# Fitting an antibody to a cold-shock protein

A lysine on a loop of the target, a member of the cold-shock DNA-binding protein family, meets a pair of glutamates from the antibody Fv that serves as the binder. Beside it lie the target's loop aspartates and a sheet of exposed phenylalanines.

Target sequence: MPTGTVKFFNDDKGFGFITPENGGTDVFVHVSALQRGGSLREGDKVSYELGQDRKTGKSKAENVSVL

Starting binder: VH: QVQLVQSGAEVKKPGASVKVSCKGSGYNLDNAVSHWVRQAPGQRLEWIGEILLYDLFIKYNQKFKGRVTLTVDISASTAYMELSSLRSEDTAVYYCAREWHTPGKIEEIWGQGTLVTVSS VL: DVVMTQSPLSLPVTPGEPASISCRSSQSLVNSQGKSSLNWYLQKPGQSPQLLIYGGSNRHSGVPDRFSGSGSGTDFTLKISRVEAEDVGVYYCMQILQVPYTFGQGTKVEIK

Predicted structure:
């Protein structure tokens, strides 16, 4: 289960990015991927799954949970 | 330096379409949002819509539903707004703006504006 | 739509004096992070709008510290502690909580 730290989350736009713990490219997160709803904040530690955006095929976080 | 350059002024007849381009550089496109706003002569600013460059997710003002199309060419660093079925009340200066995130803050810049005149 | 109401609509000022612009929204602008979804813009004569303040009170990069934003909920204020000649133009508040995003009427600041 990948983990990382929220780099930023824009609540008004409903998206942000996660810096992976083990390095690599930052991971896009949309608010709809949060398992318990709500929002994220910069610095939150999260677990997530890697998935793909249906429209673009770009990677994104899915099933995101604050640790 | 980050800047946005928009396409030139256009004169259109009612019923036509216009496509305004907005070329940017010098920022991270993956976390950017491209906004479109217009200003009719003597009027307040009016938000048209936005597109998130990462997943091409669009929000738009329902006022323009069915007439506005927002697109992006990532390789050209260019956003586009196309407005169809033009009417005289669509005469305005059309602005693009780009928003992106840096640690702890939001950055935003605006293009120079594109005058679209719709007259019979 | 969220209605944004500015006052005054015209604000003649003397250089060196303070200025204050009010913005009121028809509903609360507090987002799910507890922050204000309210921006302030300046449109100088013949220019594009430029962001001054975001999130109710955060100065955009390069904005002088004589500009400050305050308020929460439905009532917001932009203050200019000492107006300079370069500050003339139309000031707009904008809510970004609810689509469609909406602007106030504008406040024209000019030197008297």

All structures here are computed, and every effect on binding is a prediction from the modelled interface, not a measurement. Binder residues are marked HC (heavy chain) or LC (light chain) and numbered sequentially along each chain. Each mutant is built on and compared with the baseline, the best design so far.

## HC Leu29Ile

Problem: What follows from moving a side-chain branch in CDR-H1?

Solution: HC Leu29Ile scores about level with the baseline and is not kept. Neither side chain makes steady contact with the target, which probably explains the indifference.

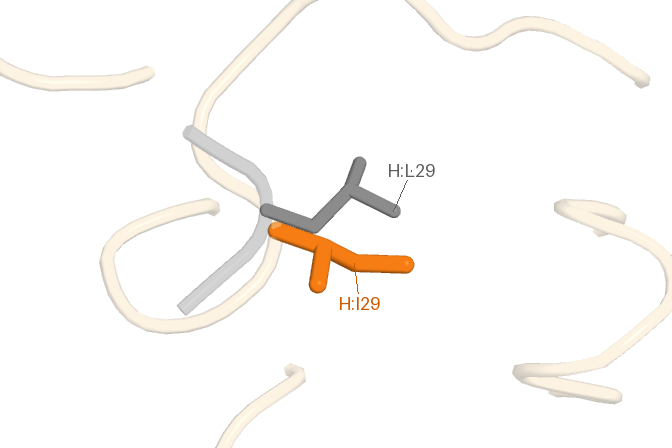
HC Leu29Ile has no target residue near enough to draw; close-ups show old side chains in gray, new ones in orange and target residues in blue. In every panel, a dashed line is a polar contact in that particular model; the discussion ignores those that don't recur across predictions.

## HC Leu56Ser

Problem: How does a small polar residue compare with leucine in CDR-H2?

Solution: HC Leu56Ser scores below the baseline and is dropped. Leucine rests against target Thr56, whereas serine only grazes target Lys55. The shorter side chain appears to give up useful packing.

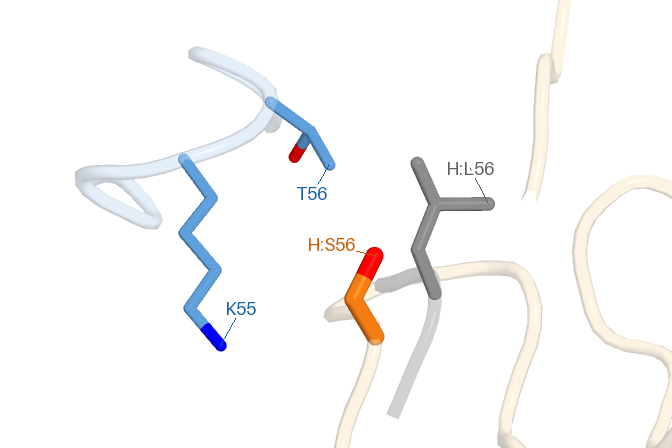
HC Leu56Ser is shown with target Lys55 and Thr56.

## HC Phe57Tyr

Problem: Does adding a hydroxyl to this CDR-H2 ring matter?

Solution: HC Phe57Tyr roughly ties the baseline, so phenylalanine stays. A glancing contact with target Lys55 gives way to packing against target His30, and HC Tyr54 settles against target Ser59, without a clear benefit.

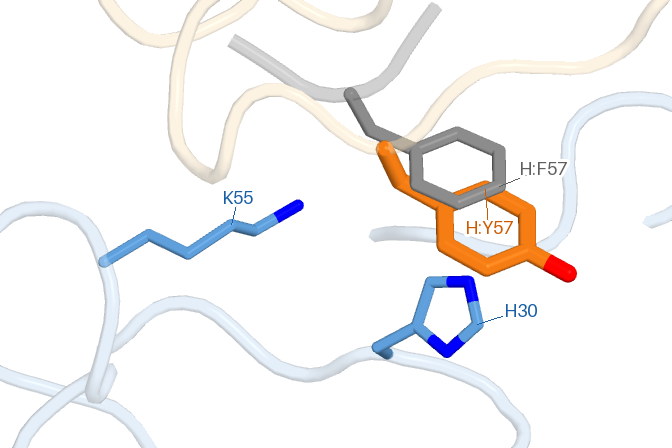
HC Phe57Tyr appears with target His30 and Lys55.

## LC Ser32Arg

Problem: What happens when a long, positive side chain replaces serine in CDR-L1?

Solution: LC Ser32Arg scores above the baseline and is carried forward. Serine hydrogen-bonds to target Asp11 through both backbone and side chain. Arginine keeps the backbone bond, lies against Asp11 and forms a salt bridge with it, and also hydrogen-bonds to the backbone of target Gly38. Its charge and reach both plausibly suit this acidic spot.

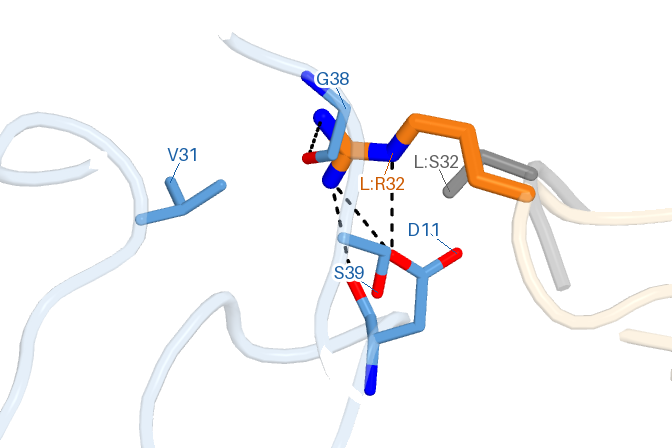
LC Ser32Arg is drawn with target Asp11, Val31, Gly38 and Ser39.

## LC Asn31His

Problem: How does a ring fare in place of the neighboring CDR-L1 amide?

Solution: LC Asn31His scores far below the baseline and is discarded. Asparagine touches target Asp11 and hydrogen-bonds to target Asp12; histidine touches both but lacks that bond. LC Arg32 also loses hydrogen bonds to target Asp11 and Gly38, as does LC Gln33 to target Phe9. The bulkier ring seems to unsettle the loop's polar network.

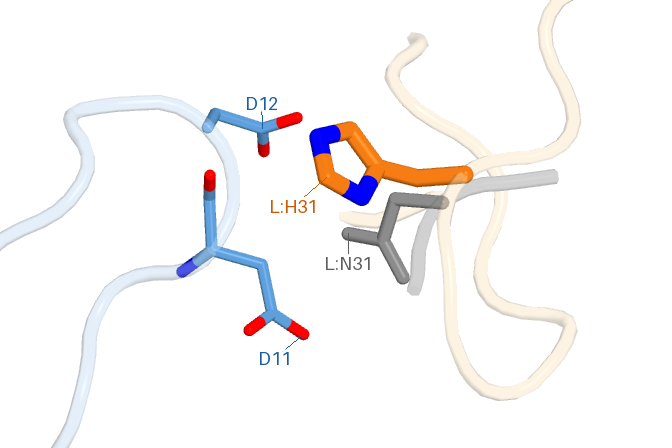
LC Asn31His is shown beside target Asp11 and Asp12.

## HC Thr102Gly

Problem: What does removing this CDR-H3 side chain do?

Solution: Scoring above the baseline, HC Thr102Gly is adopted. Threonine has no steady target contact, and glycine only brushes target Phe8. Its neighbors change, however: HC Pro103 now meets target Lys7, and HC His101 trades packing against target Asn10 for Lys13. Farther off, HC Tyr54 gains packing against target Ser59. Glycine's flexible backbone may let the loop seat itself better.

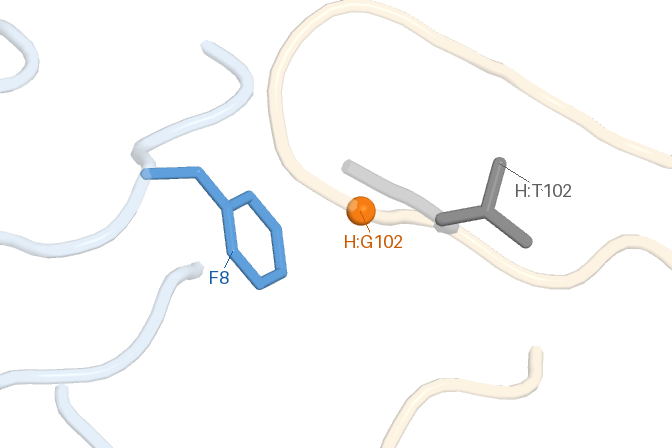
HC Thr102Gly appears with target Phe8.

## HC Tyr54Leu

Problem: How does an aliphatic side chain compare with this CDR-H2 aromatic?

Solution: HC Tyr54Leu scores below the baseline, so tyrosine remains. Tyrosine nestles among target Phe17, Phe28, Lys58 and Ser59 and hydrogen-bonds to the Ser59 backbone. Leucine retains Phe28 and Lys58 and adds a backbone bond to target Thr56, but loses Phe17 and Ser59. Although HC Asn31 picks up Phe17, a ring with a polar tip apparently fits this aromatic patch better.

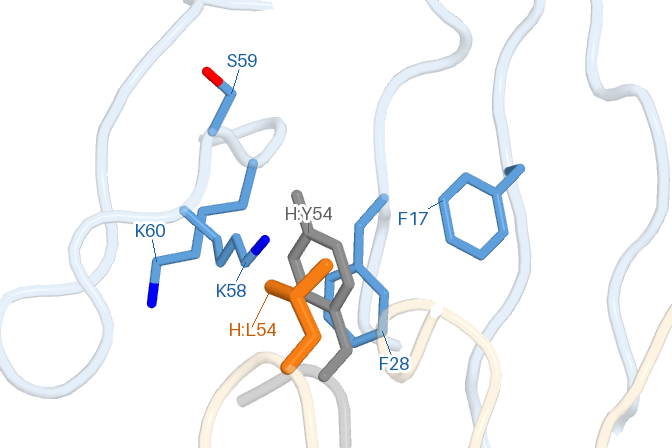
HC Tyr54Leu is drawn with target Phe17, Phe28, Lys58, Ser59 and Lys60.

## LC Gln33Lys

Problem: What is the effect of another positive charge in CDR-L1?

Solution: LC Gln33Lys scores below the baseline and is set aside. Like glutamine, lysine hydrogen-bonds to the backbones of target Phe9 and Leu40, and it adds a salt bridge to target Asp11. But its backbone bond to target Arg41 gives way to packing, LC Asn31 loses target Asp11 and Asp12, and LC Arg32 loses its backbone bond to Asp11. These losses likely outweigh the new charge pair.

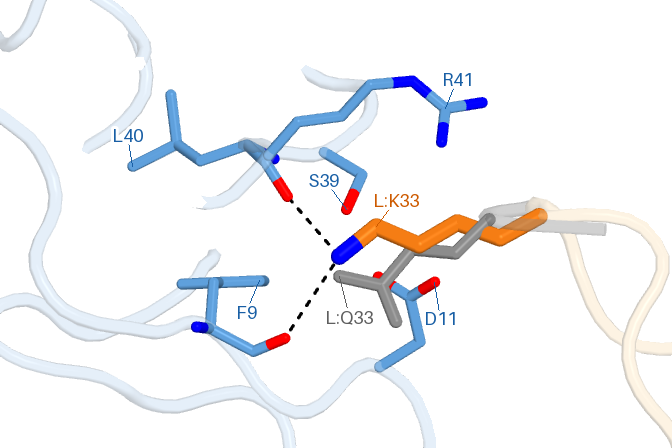
LC Gln33Lys is shown with target Phe9, Asp11, Ser39, Leu40 and Arg41.

## HC Asp55Ile

Problem: What comes of exchanging an acid for a hydrophobic residue in CDR-H2?

Solution: HC Asp55Ile scores far above the baseline and takes its place. Aspartate touches target Phe28 but sits near the like charge of target Asp53. Isoleucine packs against target Phe28, His30 and Asp53, and its backbone hydrogen-bonds to target Lys55, though HC Leu52 loses Phe28. Relief of repulsion and broader packing probably both contribute.

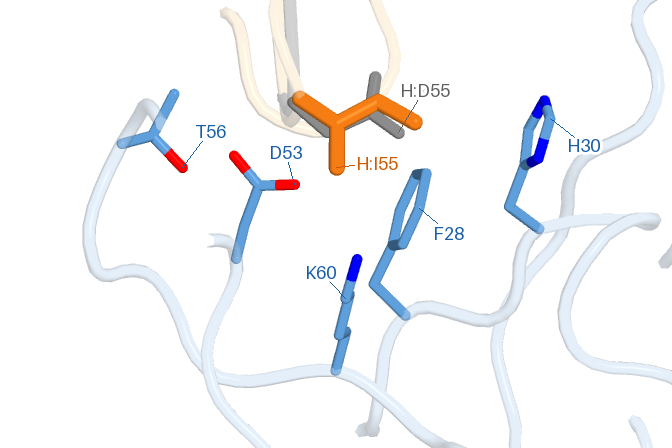
HC Asp55Ile appears among target Phe28, His30, Asp53, Thr56 and Lys60.

## HC Glu99Gly

Problem: How does the design respond to removing an acidic side chain from CDR-H3?

Solution: HC Glu99Gly scores on a par with the baseline and is not adopted. Glutamate's salt bridge to target Lys13 disappears, as do the contacts of HC His35 with Lys13 and HC His101 with target Phe8. HC Asn31 gains target Phe15. Perhaps HC Glu50, which still pairs with Lys13, is partner enough.

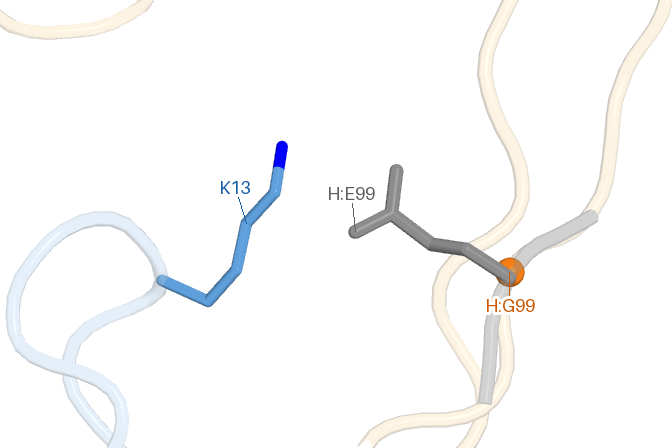
HC Glu99Gly is drawn with target Lys13.

## LC Gln33Tyr

Problem: How does a phenol ring fare in place of this CDR-L1 amide?

Solution: Glutamine stays, because LC Gln33Tyr scores below the baseline. Tyrosine lies against target Asp11 and Arg41 and keeps the hydrogen bond to target Leu40, but loses those to target Phe9 and Arg41. As with lysine, LC Asn31 and LC Arg32 lose bonds to the target's aspartates, suggesting a shared cause.

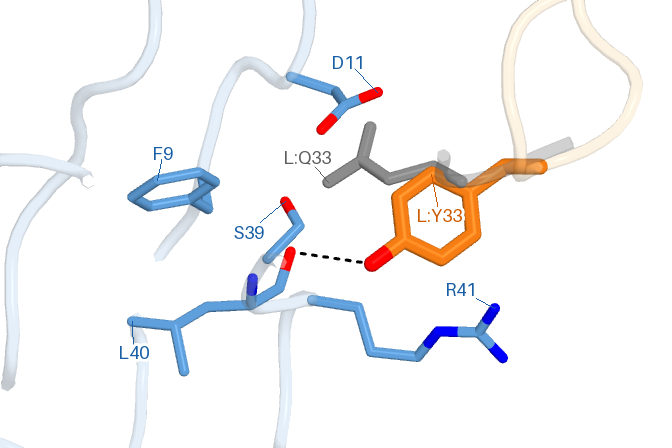
LC Gln33Tyr is shown with target Phe9, Asp11, Ser39, Leu40 and Arg41.

## HC Leu56Asp

Problem: What does a negative charge do at this CDR-H2 position?

Solution: HC Leu56Asp scores far below the baseline and is rejected. Leucine by now packs against target Lys55 and Thr56. Aspartate forms a salt bridge with Lys55, but the Thr56 contact goes, along with the backbone bonds from HC positions 55 and 56 to Lys55. Together with the serine mutant, this suggests that nonpolar packing matters more here than charge pairing.

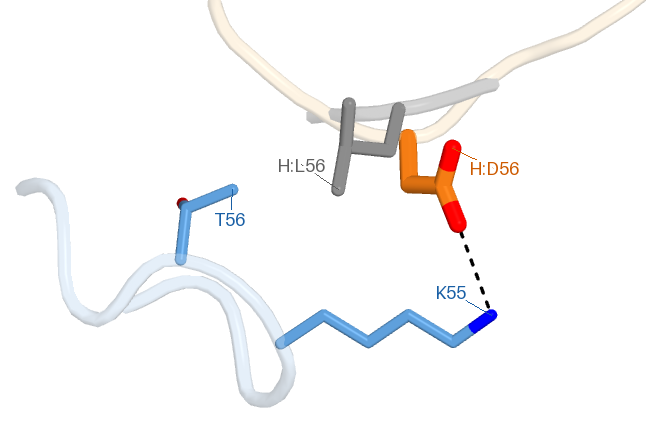
HC Leu56Asp appears beside target Lys55 and Thr56.

## HC Glu50Asp

Problem: Does the length of this CDR-H2 acid matter?

Solution: HC Glu50Asp scores much like the baseline, which stands. Either acid forms the salt bridge to target Lys13. HC His35 loses its bond to Lys13 and HC Leu56 its packing against target Lys55, at little apparent cost.

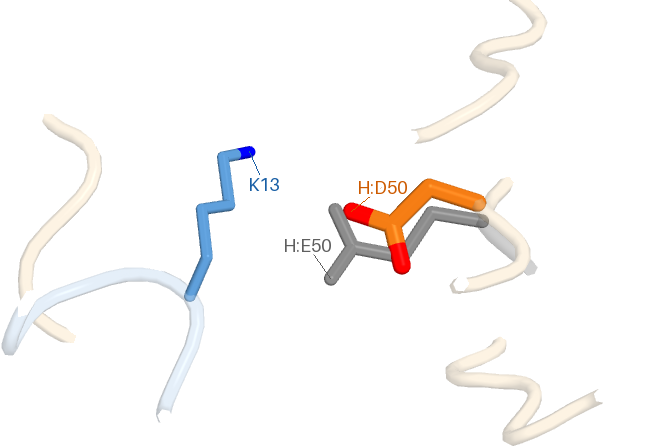
HC Glu50Asp is drawn with target Lys13.

## LC Gln33Trp

Problem: What happens with the largest aromatic at this CDR-L1 position?

Solution: LC Gln33Trp scores below the baseline and is not kept. Tryptophan spreads across target Asp11, Ser39, Leu40 and Arg41, replacing glutamine's hydrogen bonds with a bond to Ser39. LC Asn31 again loses target Asp11 and Asp12, which the wider packing does not seem to repay.

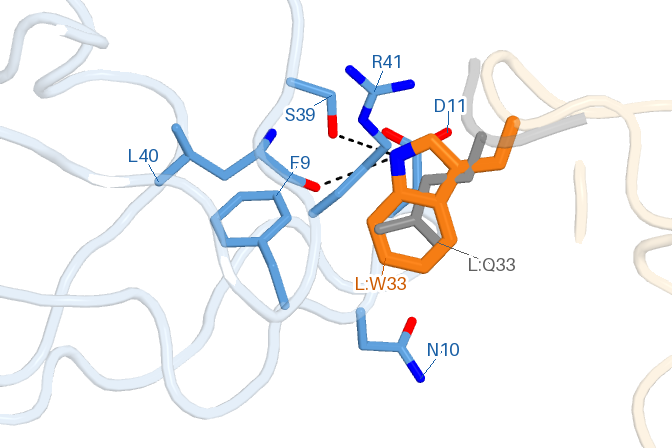
LC Gln33Trp is shown with target Phe9, Asn10, Asp11, Ser39, Leu40 and Arg41.

## HC Phe57Leu

Problem: What changes when this CDR-H2 ring becomes a branched chain?

Solution: HC Phe57Leu scores about even with the baseline, leaving phenylalanine in place. In this baseline phenylalanine rests against target His30, and leucine does the same, so the contact appears not to need a ring.

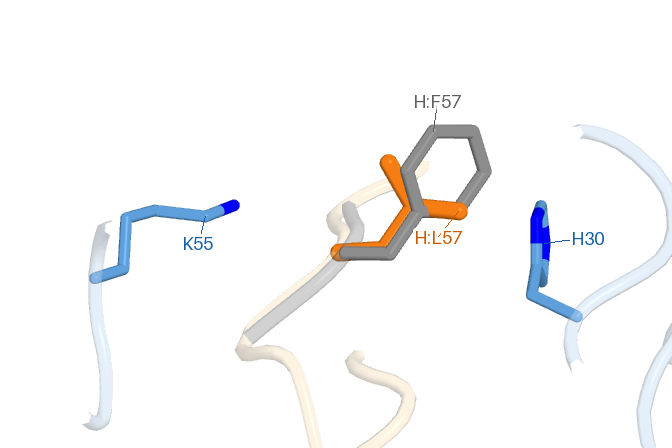
HC Phe57Leu appears with target His30 and Lys55.

## HC Pro103Glu

Problem: How does a flexible acid compare with proline in CDR-H3?

Solution: The baseline holds, as HC Pro103Glu scores about the same. Proline contacts target Lys7 and Phe8. Glutamate adds a salt bridge to Lys7 but leaves Phe8, while HC Tyr54 loses target Phe17 and LC Arg32 loses target Gly38. The gain and losses may cancel.

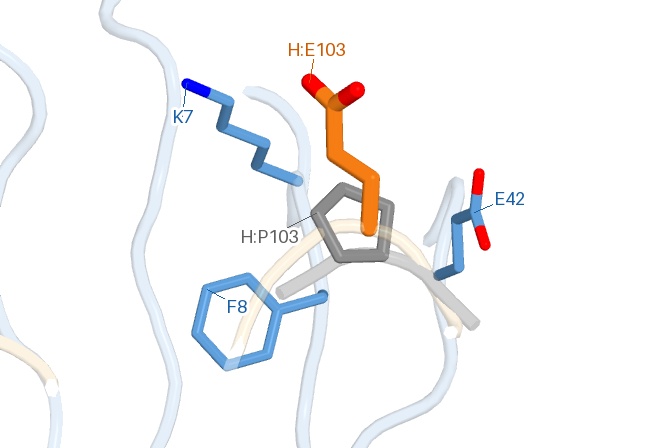
HC Pro103Glu is drawn with target Lys7, Phe8 and Glu42.

## LC Gly34His

Problem: What results from giving this CDR-L1 glycine a side chain?

Solution: LC Gly34His scores level with the baseline and is passed over. Glycine only skims target Arg41, and histidine finds no lasting contact. LC Gln33 loses its backbone bond to Arg41 without evident penalty.

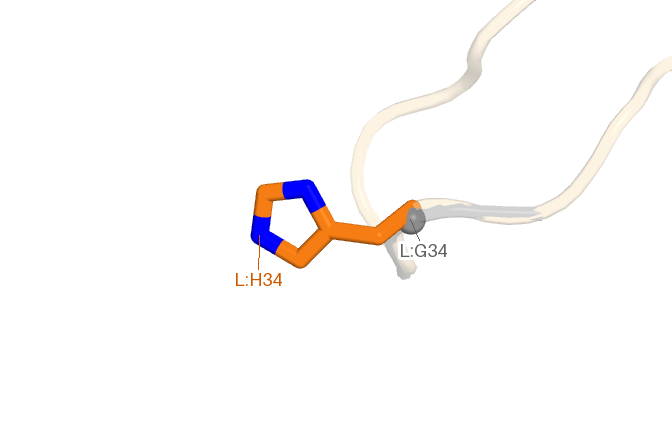
LC Gly34His is shown with no target residue close enough to draw.

## LC Gln33His

Problem: How does a small polar ring compare with glutamine in CDR-L1?

Solution: LC Gln33His roughly matches the baseline, and glutamine is retained. Histidine touches target Asp11 and Arg41 and hydrogen-bonds to target Ser39 and Leu40, giving up the bonds to target Phe9 and Arg41. Unlike lysine, tyrosine and tryptophan, it preserves the contacts of LC Asn31, which may be why it is tolerated.

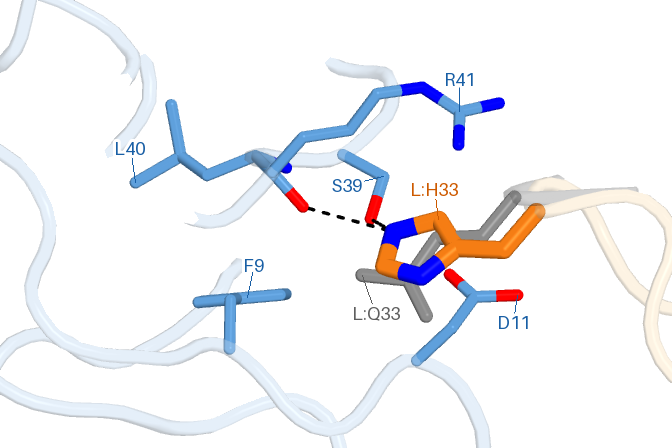
LC Gln33His appears with target Phe9, Asp11, Ser39, Leu40 and Arg41.

## LC Ser32Arg, HC Thr102Gly and HC Asp55Ile together

The best design carries these three mutations. It scores far above the starting binder, and its interface is predicted with confidence.

Final binder: VH: QVQLVQSGAEVKKPGASVKVSCKGSGYNLDNAVSHWVRQAPGQRLEWIGEILLYILFIKYNQKFKGRVTLTVDISASTAYMELSSLRSEDTAVYYCAREWHGPGKIEEIWGQGTLVTVSS VL: DVVMTQSPLSLPVTPGEPASISCRSSQSLVNRQGKSSLNWYLQKPGQSPQLLIYGGSNRHSGVPDRFSGSGSGTDFTLKISRVEAEDVGVYYCMQILQVPYTFGQGTKVEIK

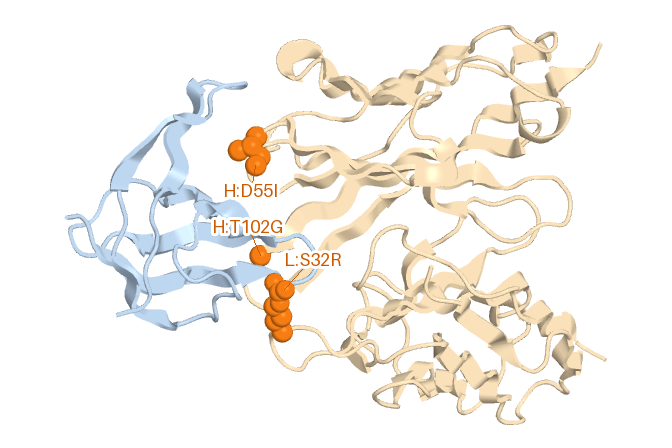
The final complex shows the target in pale blue and the binder in pale orange, with side chains that differ from the start as orange spheres.

## What this target wants from a binder

Around target Phe17, Phe28 and His30 and the loop bearing target Lys55 and Thr56, the predictions favor a largely hydrophobic CDR-H2: tyrosine at HC 54, isoleucine at HC 55 and leucine at HC 56. They disfavor aspartate at HC 55 or 56, serine at HC 56 and leucine at HC 54. HC 57 accepts phenylalanine, tyrosine or leucine.

At target Asp11 and Asp12, they favor a polar CDR-L1, with asparagine at LC 31, arginine at LC 32 and glutamine or histidine at LC 33. In the final model the arginine contributes packing and backbone bonds, without its earlier salt bridge. Every mutation that breaks the bond from LC Asn31 to target Asp12 scores below its baseline.

Target Lys13 pairs with acids at HC 50 and HC 99, though shortening the first or removing the second changes little. In CDR-H3, glycine is favored over threonine at HC 102, probably because it helps its neighbors fit. Across the site, a new salt bridge does not improve predicted binding when it costs existing packing or hydrogen bonds.